# Mutating an antibody Fv against a DUF3465 domain-containing protein

The target is a DUF3465 domain-containing protein from Verrucomicrobiota.

Target sequence: MIINIGEYVHIIHRQLFQSDAQRHFVGTVEGHEGNLIRVKGYLFAMDSSHSQFVRREQLRTRIVALSDAVIVNVLPSHVKIDHITYTHRPNGDIHITDGTDWRFDITHL

Starting Fv, numbered sequentially along each chain: VH: EVQLVQSGAEVKKPGSSVKVSCKASGYTFTYYSIHWVRQAPGQGLEWIGEIEPVYGTPKYNQKFKDRATLTVDKSTSTAYMELSSLRSEDTAVYYCAREDNDPFYENLDVWGQGTLVTVSS VL: DIQMTQSPSSVSASVGDRVTITCKASQSIIDELAWYQQKPGKSPKLLIYKALGPQSGVPSRFSDSGSGTDFTLTISSLQPEDFATYFCQQVFSDHWTFGGGTKVEIK

All structures and binding changes described here are computational predictions, not experimental observations.

## Mutant 1: VH Y55F

VH Tyr55, in CDR-H2, only grazes target Glu30, and Y55F removes its hydroxyl. With this mutation introduced, predicted affinity falls below that of the starting design, which remains the current lead.

The mutant cannot be placed reliably on the target. The hydroxyl may be useful near Glu30, but so faint a contact does not settle the cause.

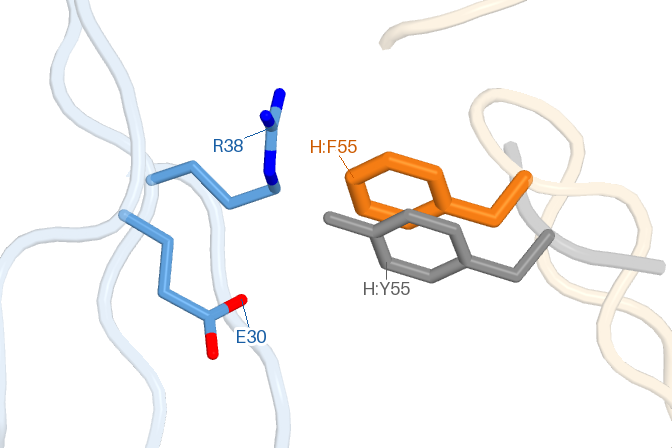
VH Y55F near target Glu30 and Arg38, with the old side chain gray, the new one orange and target residues blue. Here and below, any dashes link polar atoms that lie close in one sampled model; some don't hold up in repeat predictions, and the text doesn't count them.

## Mutant 2: VH F104T

F104T puts a small polar residue in CDR-H3, where VH Phe104 nestles among target Ile11, Ile12, His13, Arg23, His24 and Val70. In the model, this form performs far worse than the current lead.

No dependable binding arrangement emerges. Threonine is probably too small to cover the surface that the phenyl ring buries.

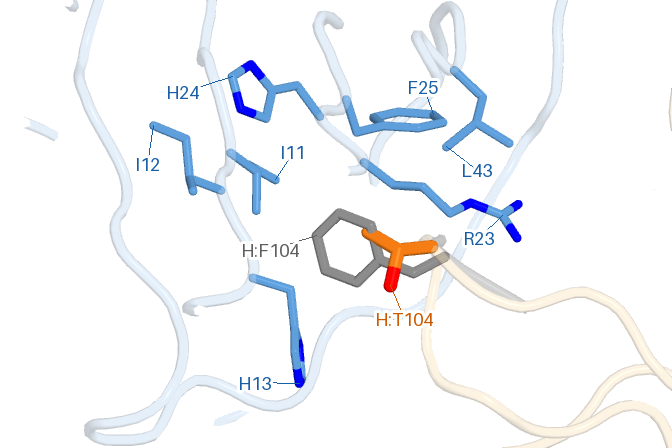
VH F104T among target Ile11, Ile12, His13, Arg23, His24, Phe25 and Leu43.

## Mutant 3: VH P103Y

P103Y replaces the neighboring CDR-H3 proline, which rests against target Phe25, Arg62 and Val64. The variant is expected to bind about as well as the current lead and is not carried forward.

The binder shifts, and VH Tyr103 meets target His13. VH Asn101 gains hydrogen bonds to target Arg62 and the Ile63 backbone, but VH Tyr31 loses its bond to target Glu33, and VH Phe104 leaves target Ile12 and Val70. Gains and losses plausibly cancel.

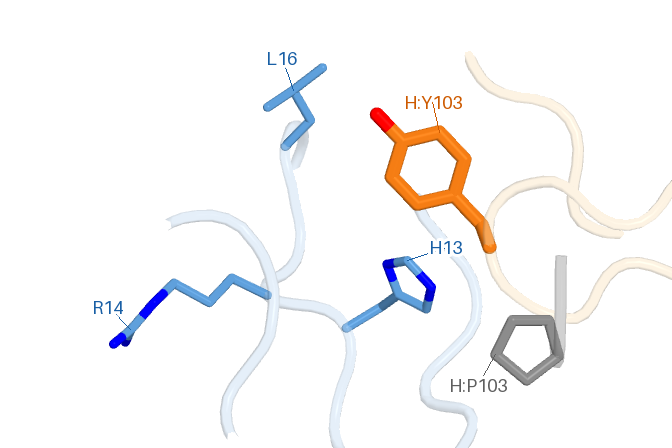
VH P103Y near target His13, Arg14 and Leu16, with the old binder laid onto the new pose.

## Mutant 4: VL W96S

W96S shrinks a CDR-L3 tryptophan that has only marginal contact with target Arg60. According to the prediction, the variant binds worse than the current lead.

Its placement is uncertain, and direct contacts explain little. The large ring may support the neighboring loops where VH and VL meet.

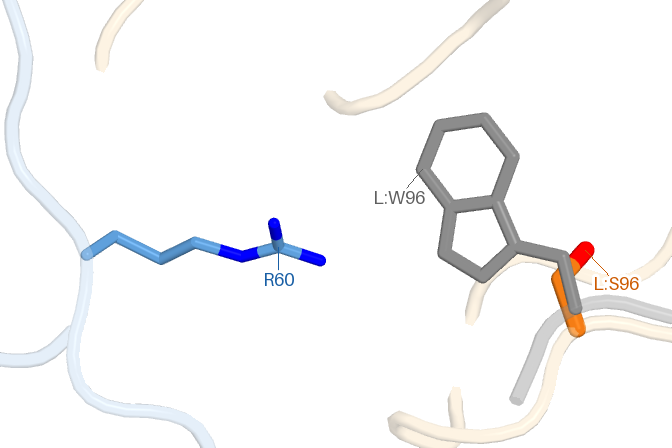
VL W96S beside target Arg60.

## Mutant 5: VH Y31R

VH Tyr31, in CDR-H1, lies against target Leu36 and Ile63 and hydrogen-bonds to target Glu33. With Y31R introduced, predicted affinity drops below that of the current lead.

No trustworthy complex results. Arginine could in principle pair with Glu33, but it probably makes a poorer cover for the hydrophobic patch than an aromatic ring does.

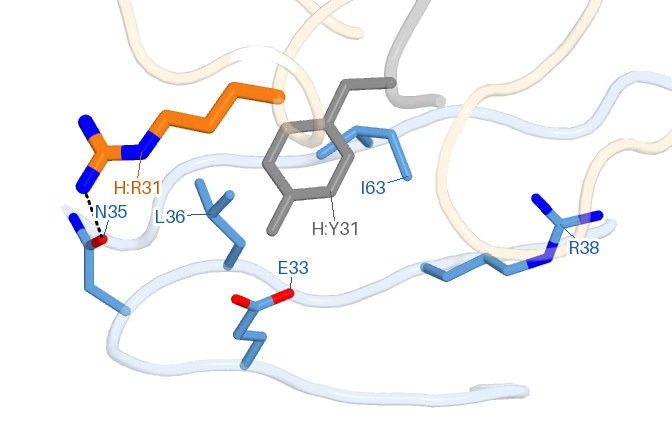
VH Y31R with target Glu33, Asn35, Leu36, Arg38 and Ile63.

## Mutant 6: VL Y49M

Y49M changes a VL framework tyrosine that just brushes target Arg23. This form is predicted to perform on a par with the current lead, so tyrosine stays.

VL Met49 makes no lasting target contact, and VH Tyr105 loses its hydrogen bond to target His13. Neither the tyrosine's contact nor that bond appears to matter much.

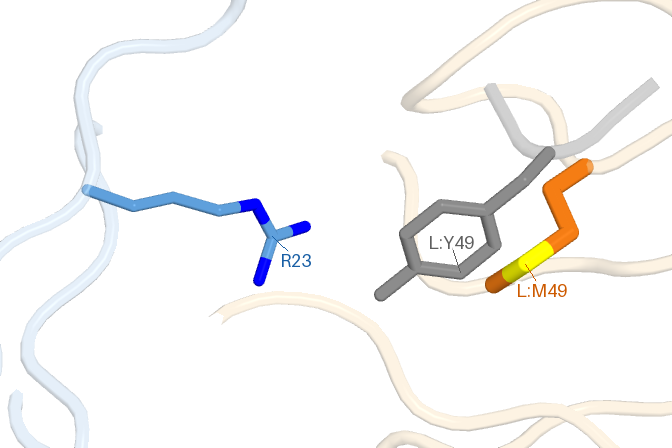
VL Y49M beside target Arg23.

## Mutant 7: VH F104D

F104D places a carboxylate where VH Phe104 contacts target Ile11, Ile12, His13, Arg23, His24 and Val70. The variant is expected to bind far less tightly than the current lead.

The model finds no convincing fit. Even with Arg23 nearby, burying a charge here is probably costly. Together with F104T, this suggests that the site needs a large nonpolar side chain.

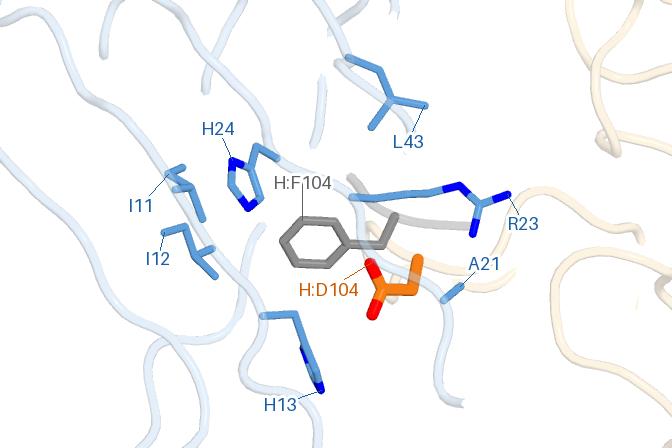
VH F104D among target Ile11, Ile12, His13, Ala21, Arg23, His24 and Leu43.

## Mutant 8: VL V91F

V91F enlarges a CDR-L3 valine whose backbone hydrogen-bonds to target Arg56. The prediction has this variant binding worse than the current lead.

Its contacts cannot be assigned with confidence. A backbone bond requires no particular side chain, but it does depend on loop geometry, which a bulky ring could disturb.

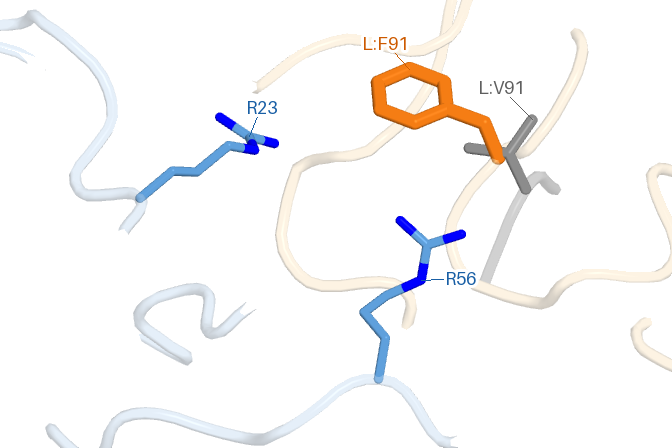
VL V91F near target Arg23 and Arg56.

## Mutant 9: VH T30I

VH Thr30, in CDR-H1, hydrogen-bonds through its backbone to target Arg38. With T30I introduced, computed affinity falls relative to the current lead.

There is no reliable structure to explain the loss. Isoleucine keeps threonine's branching but is larger and lacks the hydroxyl, which may suit these polar surroundings less well.

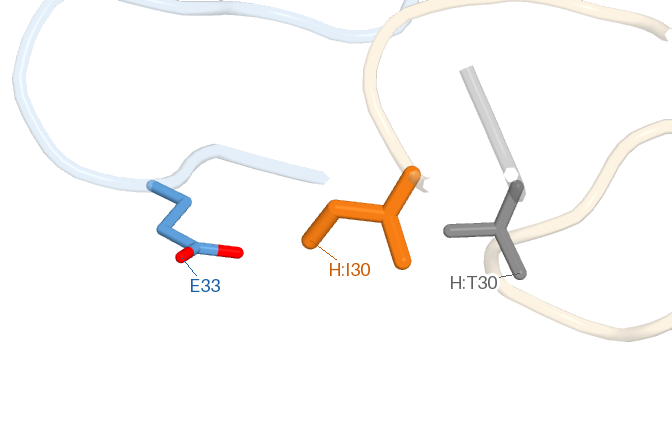
VH T30I near target Glu33.

## Mutant 10: VH Y31E

Y31E substitutes an acid for the VH tyrosine that covers target Leu36 and Ile63 and bonds to target Glu33. In the model, this form performs worse than the current lead.

The binding geometry is unresolved. Glutamate may repel Glu33, but since arginine also fares poorly, the simpler inference is that a charged side chain cannot stand in for the ring.

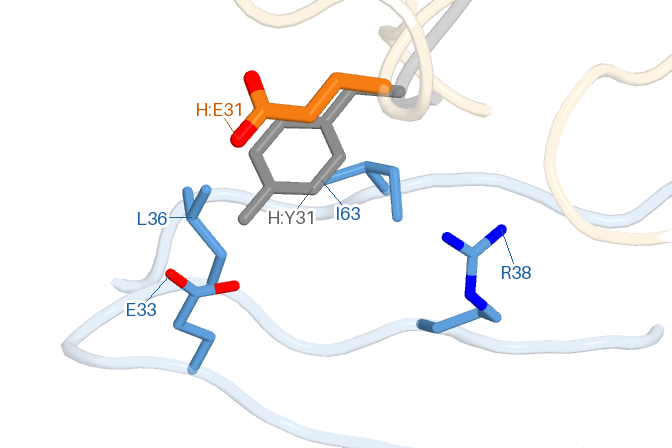
VH Y31E laid onto the earlier design's pose, with target Glu33, Leu36, Arg38 and Ile63.

## Mutant 11: VH Y31F

Y31F keeps the ring that meets target Leu36 and Ile63 and removes the hydroxyl that bonds to target Glu33. The variant is expected to bind more tightly than the current lead, and takes its place.

VH Phe31 retains both hydrophobic contacts. VH Lys59 gains a hydrogen bond to the target Leu59 backbone, and the VH Asp102 backbone bonds to target Arg62, while VH Tyr105 loses its bond to target His13. The ring seems to be the useful part of tyrosine here, and shedding the hydroxyl may let the interface settle more favorably.

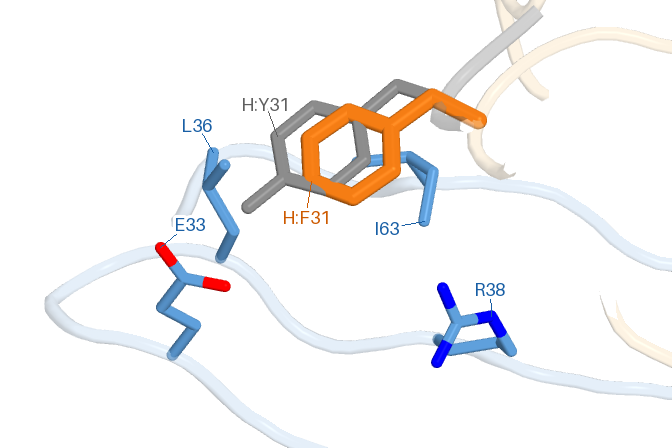
VH Y31F with target Glu33, Leu36, Arg38 and Ile63.

## Mutant 12: VH S33Y

S33Y puts a large aromatic residue in place of a CDR-H1 serine with no consistent target contact. According to the prediction, the variant binds better, making VH Y31F/S33Y the current lead.

VH Tyr33 lies along target Arg60 and hydrogen-bonds to the target Thr61 backbone. VH Glu52 gives up its bonds to Thr61, and VH Val54 loses contact with target Arg38. Tyrosine probably fills unused space while taking over the backbone bond from Glu52.

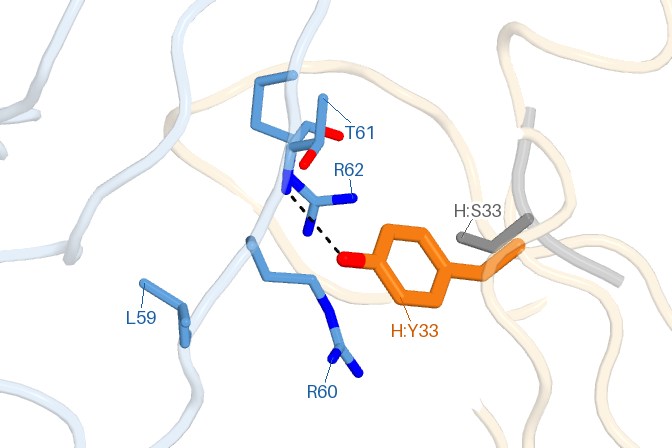
VH S33Y beside target Leu59, Arg60, Thr61 and Arg62.

## Mutant 13: VH Y55H

Y55H puts a smaller polar ring where VH Tyr55 skims target Glu30. With it introduced, predicted affinity holds steady, and the current lead is unchanged.

VH His55 touches Glu30 just as lightly, and VH Glu52 gains contact with target Thr61. Histidine can hydrogen-bond whereas phenylalanine cannot, which may explain its tolerance, though the two are tested in different backgrounds.

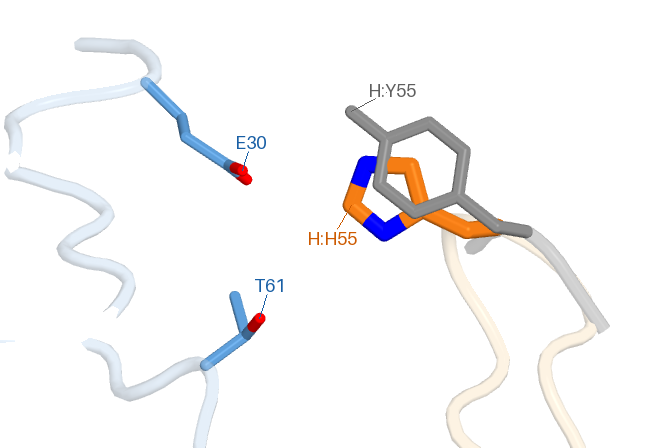
VH Y55H near target Glu30 and Thr61.

## Mutant 14: VL F92Y

F92Y adds a hydroxyl to a CDR-L3 phenylalanine whose backbone hydrogen-bonds to target Arg56. This form is modelled as performing on a par with the current lead and is not kept.

VL Tyr92 leans against Arg56. Either ring seems acceptable, with no evident benefit from the hydroxyl.

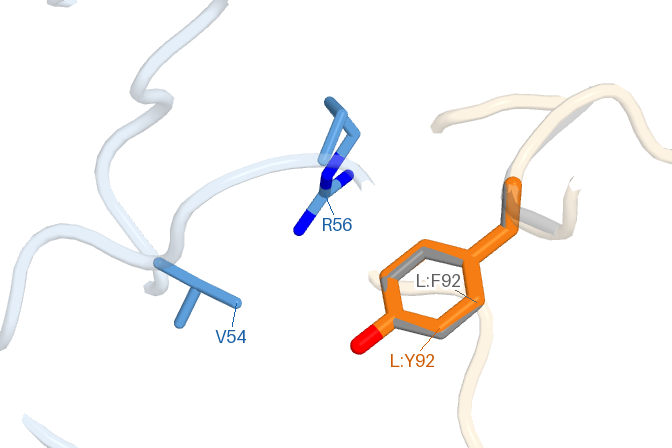
VL F92Y beside target Val54 and Arg56.

## Mutant 15: VH Y33E

Y33E swaps in an acid for the VH tyrosine that contacts target Arg60 and bonds to the target Thr61 backbone. The variant is expected to bind less tightly than the current lead.

VH Glu33 forms a salt bridge with Arg60, as does VH Glu106, while VH Glu52 and Tyr55 gain hydrogen bonds to target Thr61 and Glu30, respectively. These additions apparently cannot replace the ring and its backbone bond. Charged groups pay to shed water, so extra salt bridges need not help.

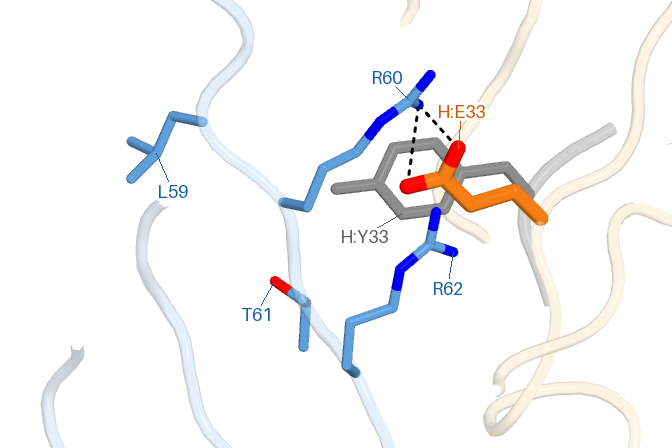
VH Y33E beside target Leu59, Arg60, Thr61 and Arg62.

## Mutant 16: VL S93L

S93L replaces a CDR-L3 serine whose backbone hydrogen-bonds to target Gln58. According to the prediction, the variant binds about the same as the current lead, so serine stays.

VL Leu93 keeps that bond, and VH Glu99 gains contact with target Arg60. The side chain probably matters little because the main chain makes the interaction.

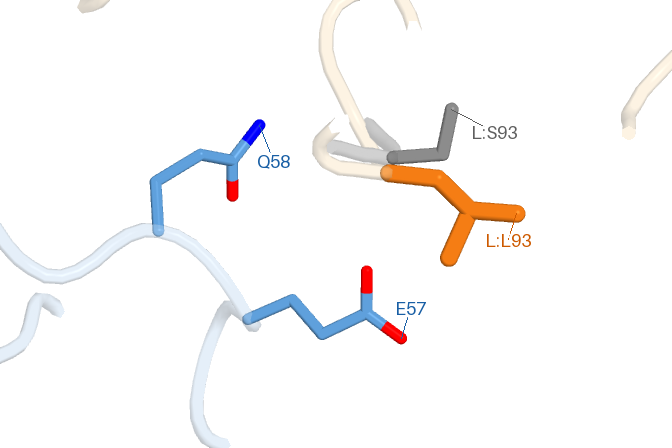
VL S93L near target Glu57 and Gln58.

## Mutant 17: VH P103Y

P103Y now enters the VH Y31F/S33Y background, where VH Pro103 still meets target Phe25, Arg62 and Val64. With it introduced, predicted affinity rises, and this mutant becomes the current lead.

As in mutant 3, VH Tyr103 contacts target His13, VH Asn101 bonds to the target Ile63 backbone, and VH Phe104 leaves target Ile12 and Val70. This time VH Tyr55 and Lys59 gain hydrogen bonds to target Glu30 and Gln58, respectively, while the VH Asp102 backbone loses its bond to target Arg62. The CDR-H1 mutations may make this rearrangement more favorable, though their separate roles are untested.

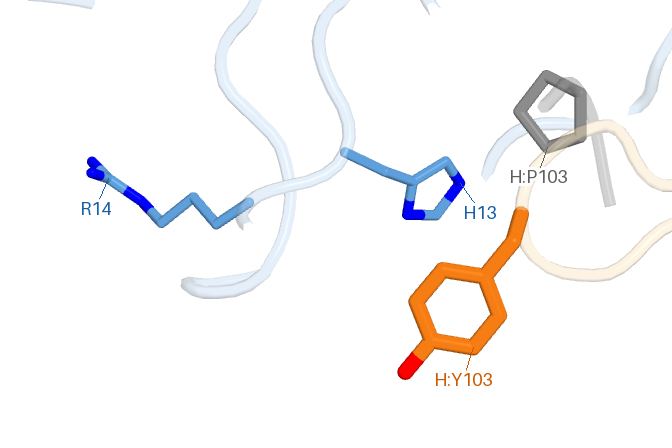
VH P103Y near target His13 and Arg14, with the old binder laid onto the new pose.

## Mutant 18: VH F31N

F31N puts a small amide where VH Phe31 covers target Leu36 and Ile63. In the model, this form performs far worse than the current lead.

VH Asn31 reaches only Ile63. VH Glu52 gains a salt bridge to target Arg38, and VH Asn101 trades its packing against Ile63 for a hydrogen bond to target Arg62. Bonds from VH Tyr55 to target Glu30 and from the VH Asp100 backbone to Arg62 disappear. Uncovering the hydrophobic patch is the likely cause, consistent with the arginine and glutamate mutants.

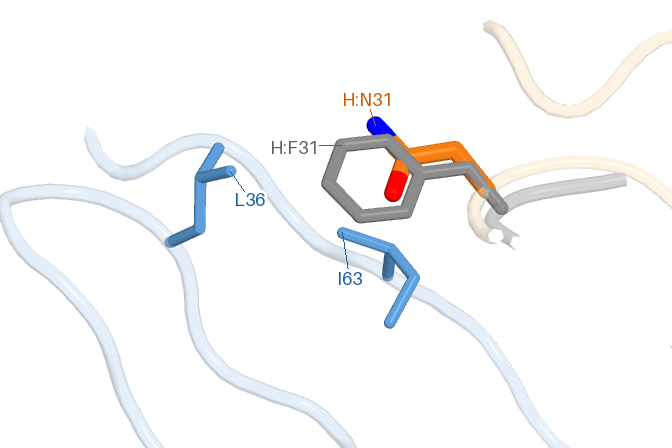
VH F31N beside target Leu36 and Ile63.

## The final design

The best design is VH Y31F/S33Y/P103Y with VL unchanged. It is predicted to bind far better than the starting Fv, and its interface is modelled with confidence.

Final sequence: VH: EVQLVQSGAEVKKPGSSVKVSCKASGYTFTFYYIHWVRQAPGQGLEWIGEIEPVYGTPKYNQKFKDRATLTVDKSTSTAYMELSSLRSEDTAVYYCAREDNDYFYENLDVWGQGTLVTVSS VL: DIQMTQSPSSVSASVGDRVTITCKASQSIIDELAWYQQKPGKSPKLLIYKALGPQSGVPSRFSDSGSGTDFTLTISSLQPEDFATYFCQQVFSDHWTFGGGTKVEIK

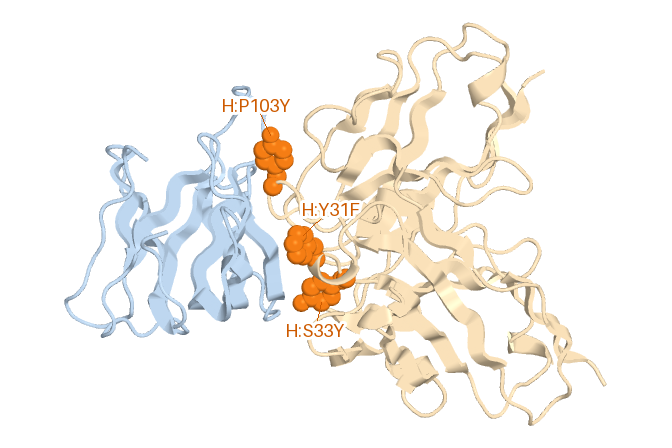
The final complex, with the target pale blue, the binder pale orange and side chains that differ from the start as orange spheres.

## What this target wants from a binder

The predictions favor aromatic side chains at the main VH contacts: Phe31 over target Leu36 and Ile63, Tyr33 along target Arg60 and the Thr61 backbone, and Phe104 among target Ile11, His13, Arg23, Phe25 and their neighbors. VH Tyr103, against target His13, helps only in the background carrying both CDR-H1 mutations, so a neutral mutation can deserve a second test.

Around these rings, acids meet the target's arginines. VH Glu50, Glu99 and Glu106 together engage target Arg56, Arg60 and Arg62, while VL Glu32 pairs with target Arg23 and Arg56. No mutant tests these acids, so their importance is inferred from structure alone.

The predictions disfavor small polar or charged replacements at VH 31 and 104, and glutamate at VH 33, even with an opposite charge nearby. They also favor keeping VH Thr30, VL Val91, VL Trp96 and a hydrogen-bonding ring at VH 55, since a residue with only faint or backbone contact is not necessarily free to change.